An exposed β-strand edge poses a double chemical problem: its backbone needs hydrogen-bond partners, while the side chains beside it need a surface that matches their shape and charge. The site considered here, on a UbiC transcription regulator-associated domain-containing protein from Actinomycetes, offered two such edges with a largely hydrophobic patch between them.

Target: MGAHRGPGSDEVWERARTVRDEGTPTHTLTSYYRPEHVDGTPLVDDTPGTANPGGGFAVLTAQGLEPHHMTETIRSRMPTPDERTKLELPAGEPVMVLHRTTYTESGTPVEFARGIHAASRFSWTYSFELPE

Starting design, a 94-residue minibinder: GKKMKAKMKVDDTEFDLIIEDKTIVLRSQNGKYKAIVNILPENKLLEVKYFEPKEGAPEFSTKLTFAIMAFVYALYGINVDEVKSIVRFGKVDN

Predicted structure:
């Protein structure tokens, strides 16, 4: 899955991809950039391998737009049919929806991202002592 | 307040957690990752400062964020609406 140009706002570039772990999809990630930040960079070039995972941060840094912090909103819902297909989800499995905005140290927004995650494709375990 | 210790494993990465008041400090046992979590219950908000290497940063921090949200729910009963994070790359800052 390479970069995707969408017909959305005239002022944004859209880059969409499906991320996989050993062939199994874990999430889709759609990133949105302002053209003045990314025109002429590999982020607007849909050449395979030019924008590896995490590579968008390196491109932004090279433009003087080093990512410094992010804000995120995470919610769950049932997937759309397209999401079920792209993520190869069994029936009845919800998705986690991530919205993220990335900022420079000065507060300039440099990326908005939307992630659709098959949360069941990883696990976490915790242990702690109950307080007395 | 009283200090509490916990352990957490996310995929193959193990973390030691120190919880004090409304702050959780997570340190990975492999030394690559650290997070400082401040819990703001009235706003259903987590503020997180991540320290990690540049490679893999957004992907792993997202998984870790999901795990932290679940842990906060298990420990405090808070359904978090928003996570606001700062990611620092390179040298871990205390």
């Amino acid at each position: 899955m390479g970069a995707h140009r969408g017909p959305g706002s005239d002022e944004v570039w859209e880059r969409a991809r499906t991320v996989r772990d050993e062939g199994t999809p874990t999430h889709t990630l759609t990133s949105y950039y302002r053209p003045e930040h990314v025109d002429g960079t590999p982020l607007v070039d849909d050449t395979p391998g030019t924008a590896n995972p995490g590579g968008g941060f390196a491109v932004l840094t090279a433009q003087g737009l080093e990512p410094h912090h992010m804000t995120e909103t995470i919610r769950s819902r049932m997937p759309t049919p397209d999401e079920r297909t792209k993520l190869e989800l069994p029936a009845g499995e919800p998705v986690m929806v991530l919205h993220r905005t990335t900022y420079t140290e000065s507060g300039t927004p440099v990326e908005f991202a939307r992630g659709i995650h098959a949360a069941s494709r990883f696990s976490w375990t915790y242990s702690f002592e109950l307080p007395e | 307040g009283k200090k509490m210790k916990a352990k957490m494993k996310v995929d193959d990465t193990e973390f030691d957690l120190i919880i004090e008041d409304k702050t959780i400090v997570l340190r990975s046992q492999n030394g690559k990752y650290k997070a400082i979590v401040n819990i703001l219950p009235e706003n259903k908000l987590l503020e997180v400062k991540y320290f990690e290497p540049k490679e893999g940063a957004p992907e792993f921090s997202t998984k870790l964020t999901f795990a932290i949200m679940a842990f906060v729910y298990a420990l405090y009963g808070i359904n978090v609406d928003e996570v606001k994070s700062i990611v620092r790359f390179g040298k871990v800052d205390n």

The binder's first strand paired with the target at Thr125 and Ser127, its sixth strand ran along target His68 to Glu72, and its helix covered the patch. All structures and binding outcomes below were computed, and none was measured. Each mutant was built from the best design so far, called the reference, and compared with it. Replacements always refer to the binder.

The first mutant was M69F + L75H. In the binder's helix, Met69 had rested on target Ile74, and Leu75 on target Phe128. The pair was predicted to weaken binding, and no reliable complex could be modelled. A rigid ring and a polar imidazole may have fitted these greasy spots poorly, although their effects could not be separated.

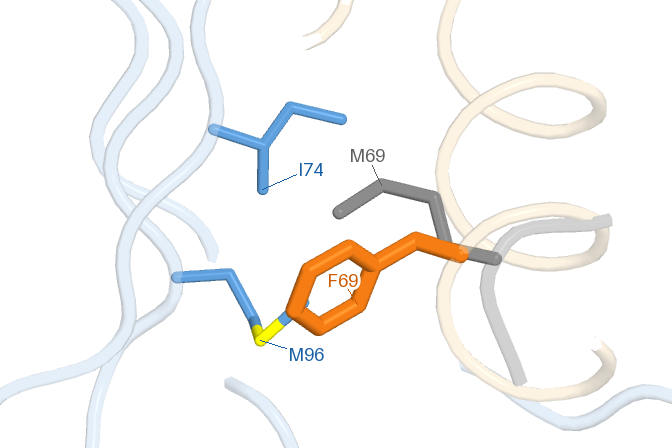
M69F beside target Ile74 and Met96, with the old side chain gray, the new one orange and target residues blue. These views use one predicted model apiece and draw its polar contacts as dashes; the text follows the consensus of the predictions, so the two can differ.

In E59Q + T62D + E82L, binder Thr62 had hydrogen-bonded to target Arg100, while both glutamates only grazed the target. With these replacements in place, the binder was expected to underperform the reference. Its placement became uncertain. Aspartate might seem a natural partner for arginine, but a charge at the margin of a hydrophobic patch can be costly to desolvate.

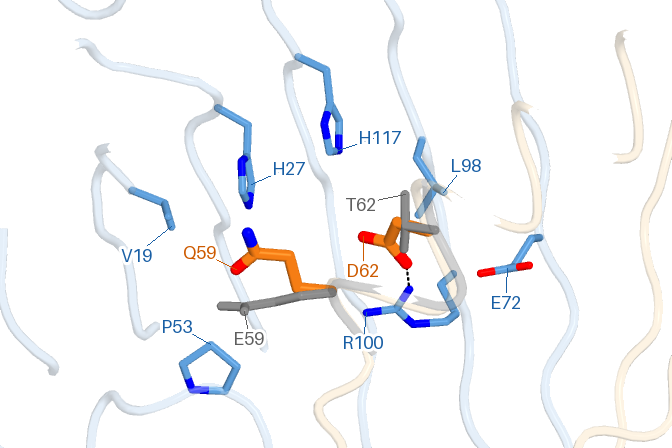
T62D and E59Q, with target residues including His27, Arg100 and His117.

D11N + K54R + E82M altered three peripheral binder residues, which had brushed target Phe122, Glu66 and Thr73, respectively. Predicted affinity held roughly steady. Arg54 formed a salt bridge with target Glu66 and Met82 settled against target Thr73, but such exposed contacts probably earned little in competition with water. The replacements were not kept.

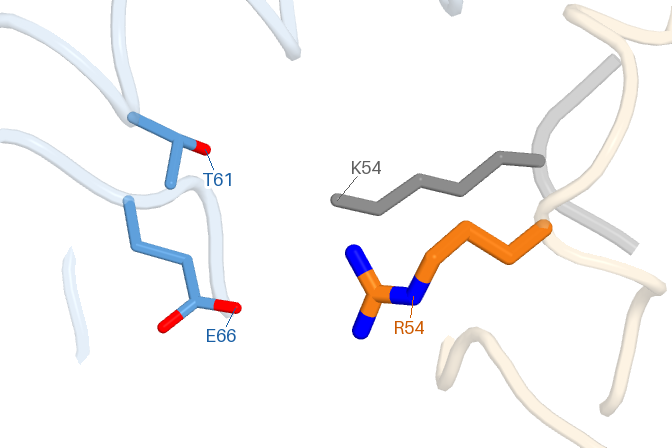
K54R with target Thr61 and Glu66.

The binder was next changed by F66L + S85E. Its Phe66 had nestled among target Ile74, Met96, His117 and Phe122, and its Ser85 had hydrogen-bonded to the backbone of target Met70. What followed was a predicted impairment, with no dependable binding geometry. Leucine may have underfilled the pocket, or glutamate disturbed the paired strand.

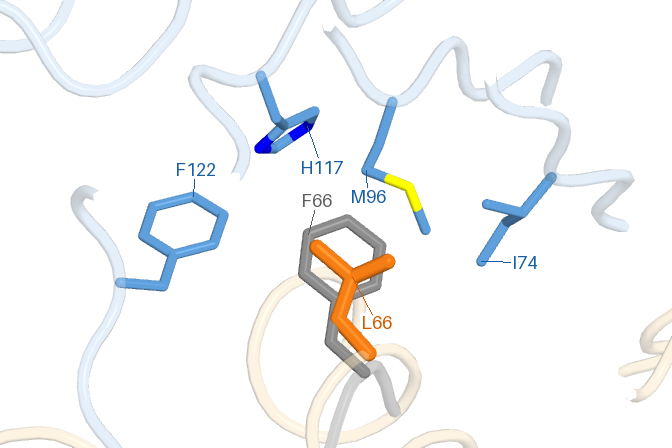
F66L among target Ile74, Met96, His117 and Phe122.

Then came A6G + R88Y. Binder Ala6 had lain against target Phe128, and binder Arg88 had scarcely reached target His68. The computed result was a large improvement, and this mutant became the reference. Tyr88 lay against target His68 and His69, while Gly6 kept only a light touch. The sixth strand also shifted register, so that binder Val87 paired with target Met70 instead of His68. Binder Lys5 gained backbone pairing with target Glu129, and binder Phe66 and Phe89 reached target Ala119 and Pro67, respectively. An aromatic ring plausibly suited the histidines better than a positive charge, but the reseating could have depended on either replacement.

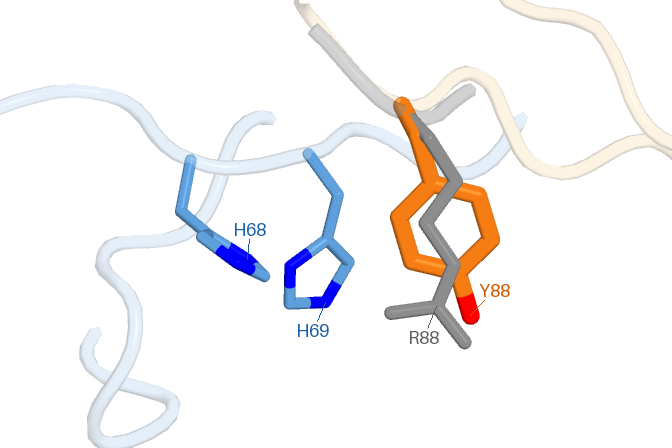
R88Y with target His68 and His69, the old binder laid onto the new pose.

K9W + E82S + V87T involved both pairing strands. Binder Lys9 had paired with target Thr125, Glu82 had formed a salt bridge with target Arg75, and Val87 had both paired with and leaned on target Met70. The estimate was much weaker binding. Backbone pairing survived and Trp9 added packing, but the salt bridge disappeared, as did a hydrogen bond from binder Ser85 to target Glu72. Those losses, or threonine's hydroxyl beside a methionine, could have been responsible.

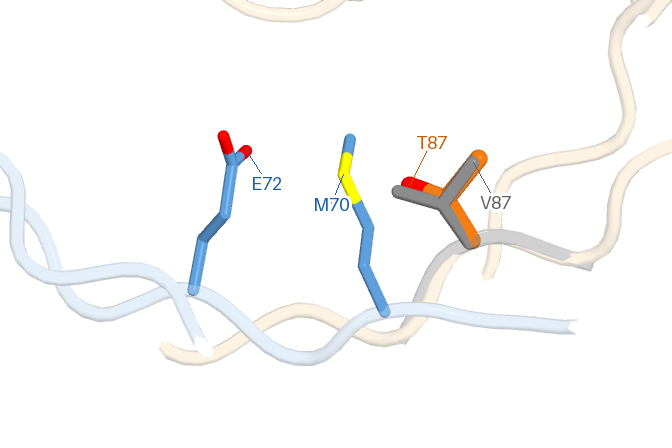
V87T with target Met70 and Glu72.

In I86T + V87I, binder Ile86 had covered target His69 and Thr71, next to the Val87 contact with target Met70. This mutant was predicted to fall far short of the reference. Thr86 retained only target His69, and Ile87 extended to target Glu72, which lost its hydrogen bond from binder Ser85. Either reduced packing or crowding near the glutamate was a possible cause.

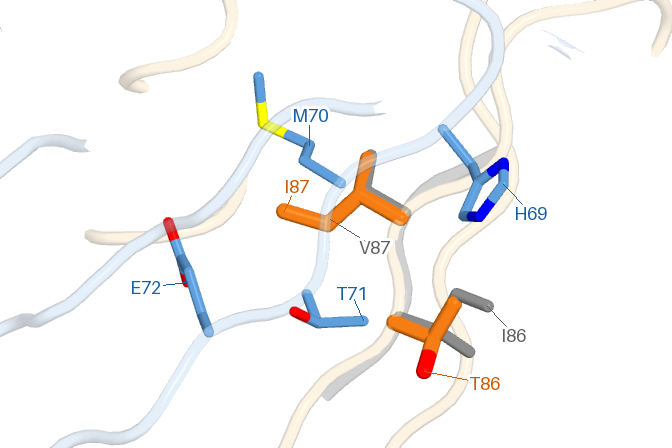
V87I and I86T along target His69, Met70, Thr71 and Glu72.

M8L + N43G + I86T followed. Binder Met8 had rested on target Tyr126, Asn43 lay in a loop without lasting target contact, and Ile86 again covered target His69 and Thr71. Modelled affinity rose, making this the new reference. Leu8 and Thr86 themselves touched the target only lightly, and the gains lay elsewhere: binder Lys49 formed a salt bridge with target Glu72, binder Ser61 hydrogen-bonded to that same carboxylate, and the backbone of binder Pro58 engaged target Arg100. A subtle repositioning seemed likely, though no single replacement could be credited. Threonine at 86 was evidently acceptable in this setting, which turned suspicion in the preceding mutant toward Ile87.

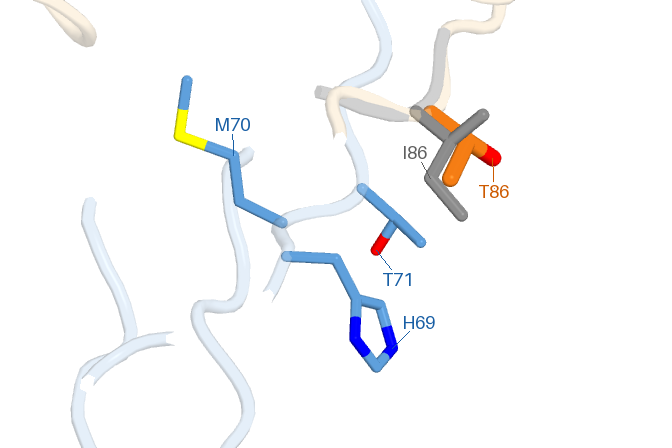
I86T beside target His69, Met70 and Thr71.

The binder was then changed by K5E + V87I, at residues whose backbones had paired with target Glu129 and Met70, respectively. Severe impairment was predicted. Glu5 lost its pairing, perhaps repelled by target Glu129. Ile87 again reached target Glu72, and the salt bridge from binder Lys49 vanished. New contacts elsewhere, including binder Leu8 against target Tyr126, did not appear to compensate.

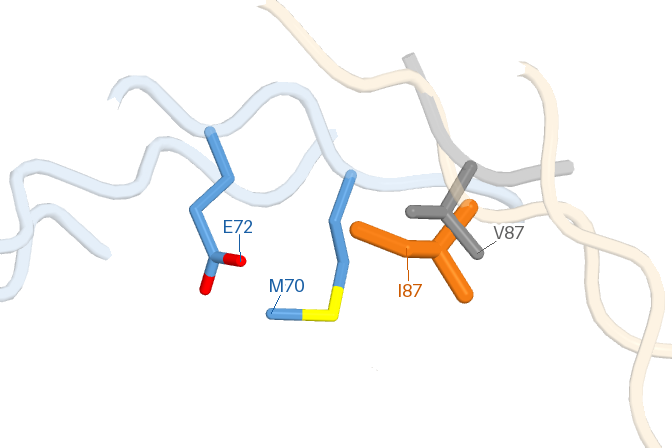
V87I with target Met70 and Glu72.

Next was D81E + V87I. Binder Asp81 had only skirted target Ile74 to Ser76, while Val87 sat on target Met70. The calculation showed a large regression. Glu81 remained marginal, but with Ile87 against target Glu72, both binder Lys49 and Ser61 let go of that carboxylate. One extra methylene group may have been enough to displace its polar partners.

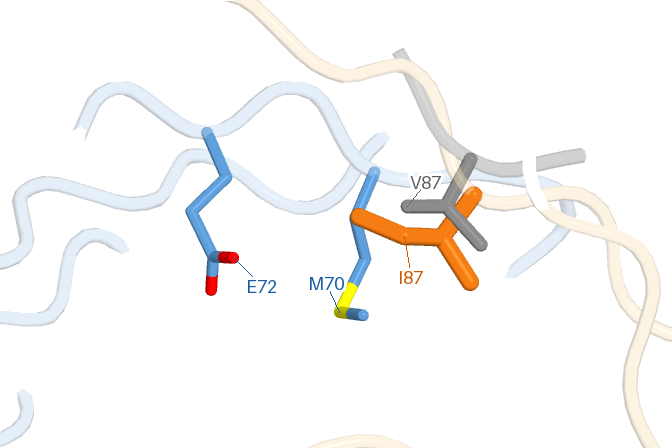
V87I alongside target Met70 and Glu72.

M4L + V87I combined the same replacement over target Met70 with one at binder Met4, which had contacted target Leu130 and Pro131. The expectation was weaker binding, by a smaller margin than in the preceding mutant. Leu4 lay against target Glu129 and Pro131, and target Glu72 again lost binder Lys49 and Ser61. The contacts did not clearly explain the milder penalty.

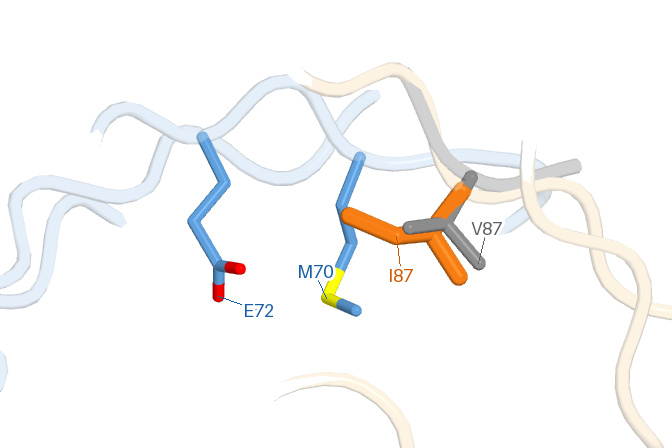
V87I next to target Met70 and Glu72.

In K5L + F66W + S85A, binder Lys5 and Ser85 had paired with target Glu129 and Glu72, and Phe66 had filled the central pocket. So altered, the binder was predicted to perform far below the reference. Both backbone pairings were lost, and Trp66 kept target His117 and Phe122 but left Ile74, Met96 and Ala119. Taken with the leucine mutant, this suggested a pocket sized for phenylalanine, although neither replacement was tested alone.

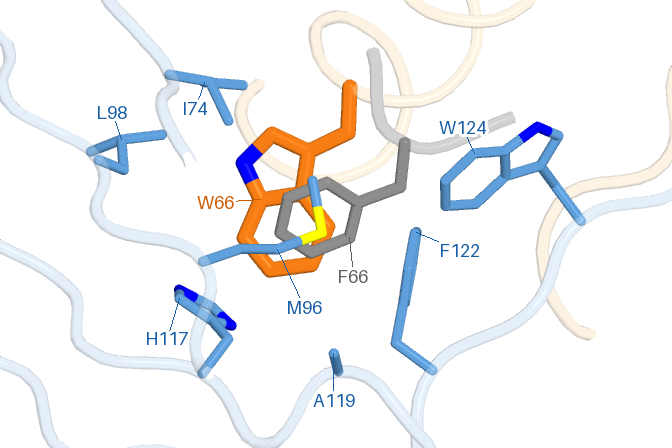
F66W among target residues including Ile74, Met96, His117, Ala119 and Phe122.

S61N + D81Q replaced the binder serine that hydrogen-bonded to target Glu72 and the loop aspartate lying loosely near target Arg75. Computed affinity fell sharply. Asn61 made no lasting contact, Gln81 stayed peripheral, and the Lys49 salt bridge and some contacts of binder Lys54 were lost. The longer amide probably could not reproduce the geometry of serine's hydroxyl.

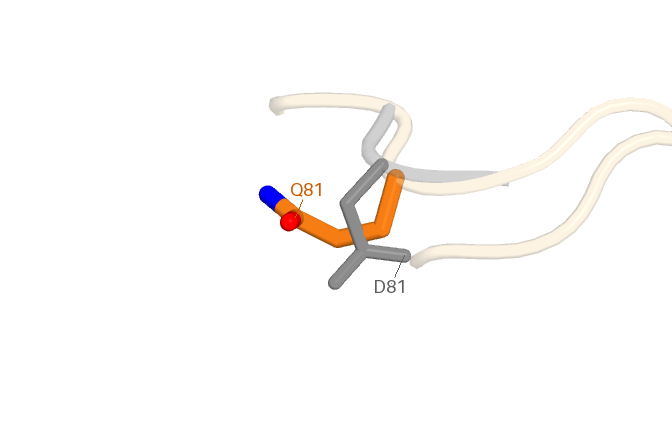
D81Q, with the old binder laid onto the new pose and no target residue near enough to be drawn.

E82Y + V83K changed the beginning of the sixth strand, where binder Glu82 had formed its salt bridge with target Arg75 and Val83 had paired with target Ile74. The predicted consequence was a major impairment, and the complex could not be placed with confidence. Removing an acid and adding a base near an arginine would plausibly turn attraction into repulsion.

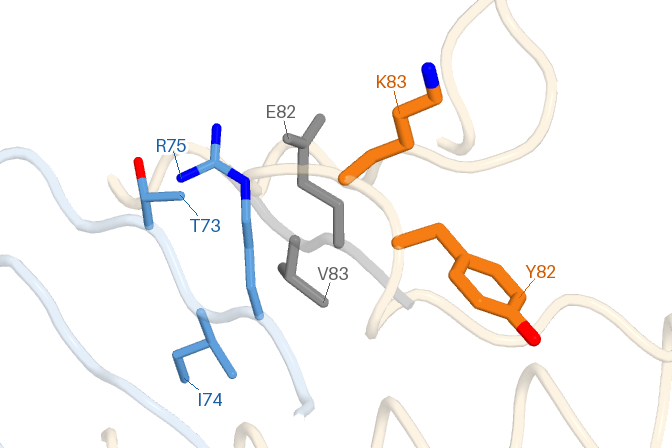
E82Y and V83K near target Thr73, Ile74 and Arg75, the mutant laid onto the earlier design's pose.

S61N + T62Y + V83N came next. Binder Ser61 had bonded to target Glu72, Thr62 had bonded to target Arg100 while touching His117, and Val83 had paired with target Ile74. The model indicated a steep regression and gave no trustworthy arrangement. Tyrosine may have been too bulky for the helix face, and asparagine, like lysine before it, lacked the β-branching that helps valine support a strand.

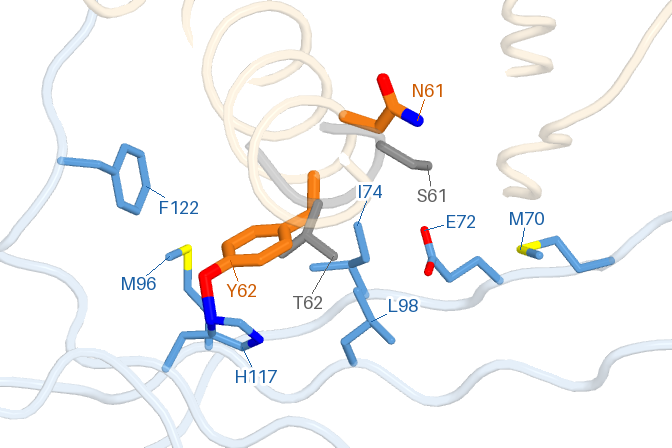
T62Y and S61N, with target residues including Glu72, Leu98 and His117.

D81L + V87R returned to binder Asp81, at the fringe near target Arg75, and Val87, on target Met70. Binding was predicted to weaken greatly. Leu81 added little. Arg87 made its own salt bridge with target Glu72, but it also approached target Arg100, while binder Lys49 lost Glu72 and binder Pro58 lost its hydrogen bond to Arg100. The new ion pair apparently replaced an existing one and brought repulsion with it.

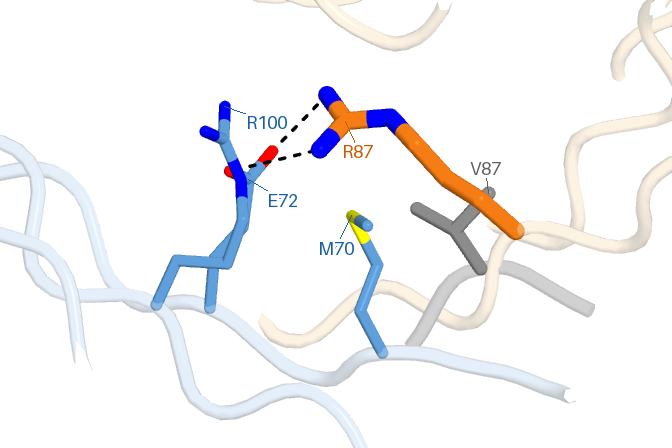
V87R with target Met70, Glu72 and Arg100.

In K3L + K54R + F89N, binder Lys3 had made no persistent contact, Lys54 had engaged target Phe57, Glu66 and Pro67, and Phe89 had spread across target Phe57 and Pro67 to Met70. With all three in place, the binder was expected to trail the reference by far, and its pose was unresolved. Because K54R had been tolerated in an earlier background, loss of the broad aromatic contact was the likelier cause.

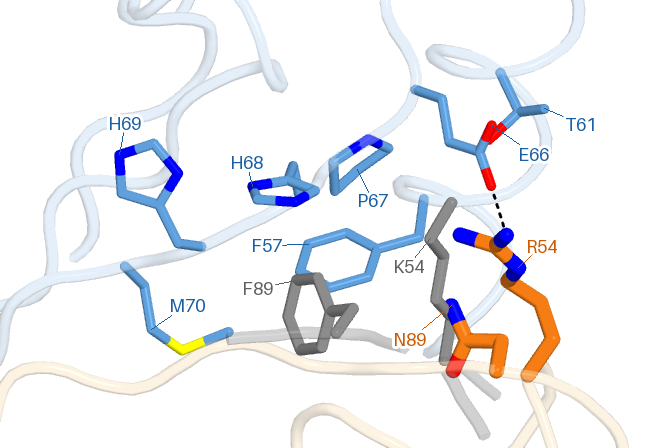
K54R and F89N, with target residues including Phe57, Glu66, Pro67 and Met70.

K5R + S85V + F89T altered three binder residues that had paired with the target's backbone, at Glu129, Glu72 and His68, respectively. Predicted affinity dropped steeply, again without a credible complex. Threonine, like asparagine, was probably too small and polar to cover the surface under Phe89, though the other replacements may have contributed.

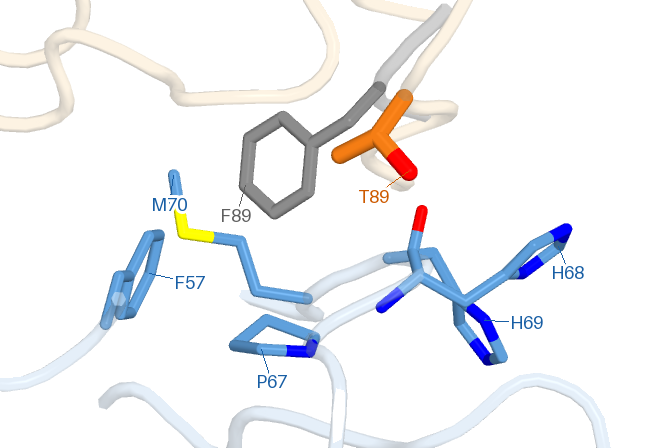
F89T with target Phe57 and Pro67 to Met70, the mutant laid onto the earlier design's pose.

The binder was also changed by L75M + V87I, where Leu75 had rested on target Phe128 and Val87 on target Met70. A large impairment was computed. Met75 preserved its contact, whereas Ile87 once more reached target Glu72 and the Lys49 salt bridge broke. V87I was never tested alone, but its predicted losses with five different companions made it the probable common cause.

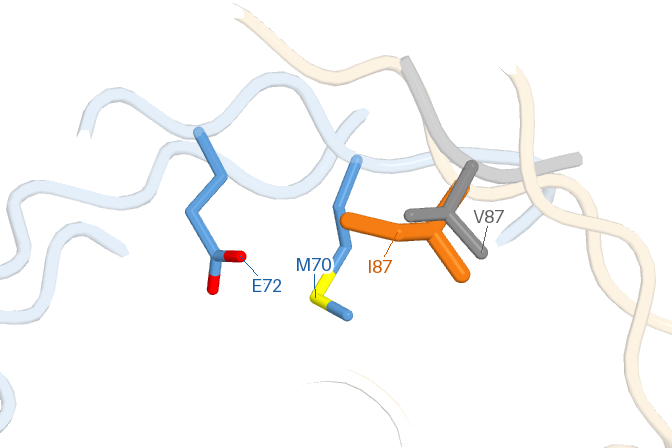
V87I against target Met70 and Glu72.

The best design was therefore the reference established by M8L + N43G + I86T, which also carried A6G + R88Y. It had a confidently modelled interface and was predicted to bind far better than the starting design.

Final design: GKKMKGKLKVDDTEFDLIIEDKTIVLRSQNGKYKAIVNILPEGKLLEVKYFEPKEGAPEFSTKLTFAIMAFVYALYGINVDEVKSTVYFGKVDN

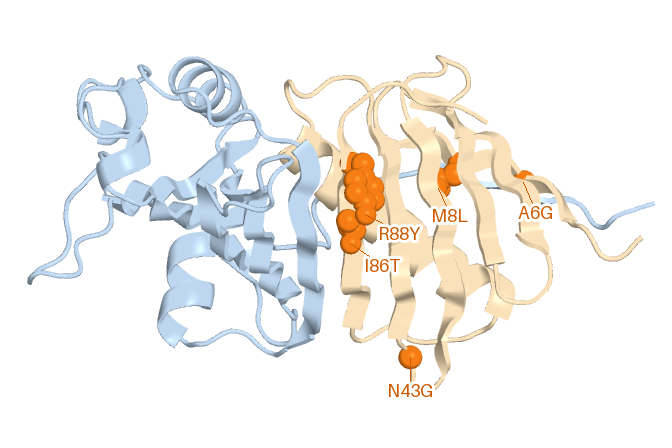
The whole final complex, target pale blue and binder pale orange, with side chains that differ from the start shown as orange spheres.

For this target, the predictions favored a binder that paired with both strand edges: binder residues 5, 7 and 9 with target Glu129, Ser127 and Thr125, and residues 83, 85, 87 and 89 with target Ile74, Glu72, Met70 and His68. Between them, they favored a nonpolar helix face, with binder Phe66 in the central pocket, alanines at 67 and 70 over target Trp124, and Phe71 and Leu75 against target Phe128. The sixth strand fared best with compact valines at 83 and 87, followed by aromatic rings at 88 and 89.

Around this core, the preferred polar partners were binder Lys49 and Ser61 for target Glu72, Thr62 for target Arg100, and Glu82 for target Arg75. Since replacements were always made in groups, these assignments remained inferences. The models argued against resizing Phe66, putting a small polar residue at 89, placing positive charge near the target's arginines, and adding bulk or polarity at 87, where an extra contact repeatedly coincided with losses around target Glu72.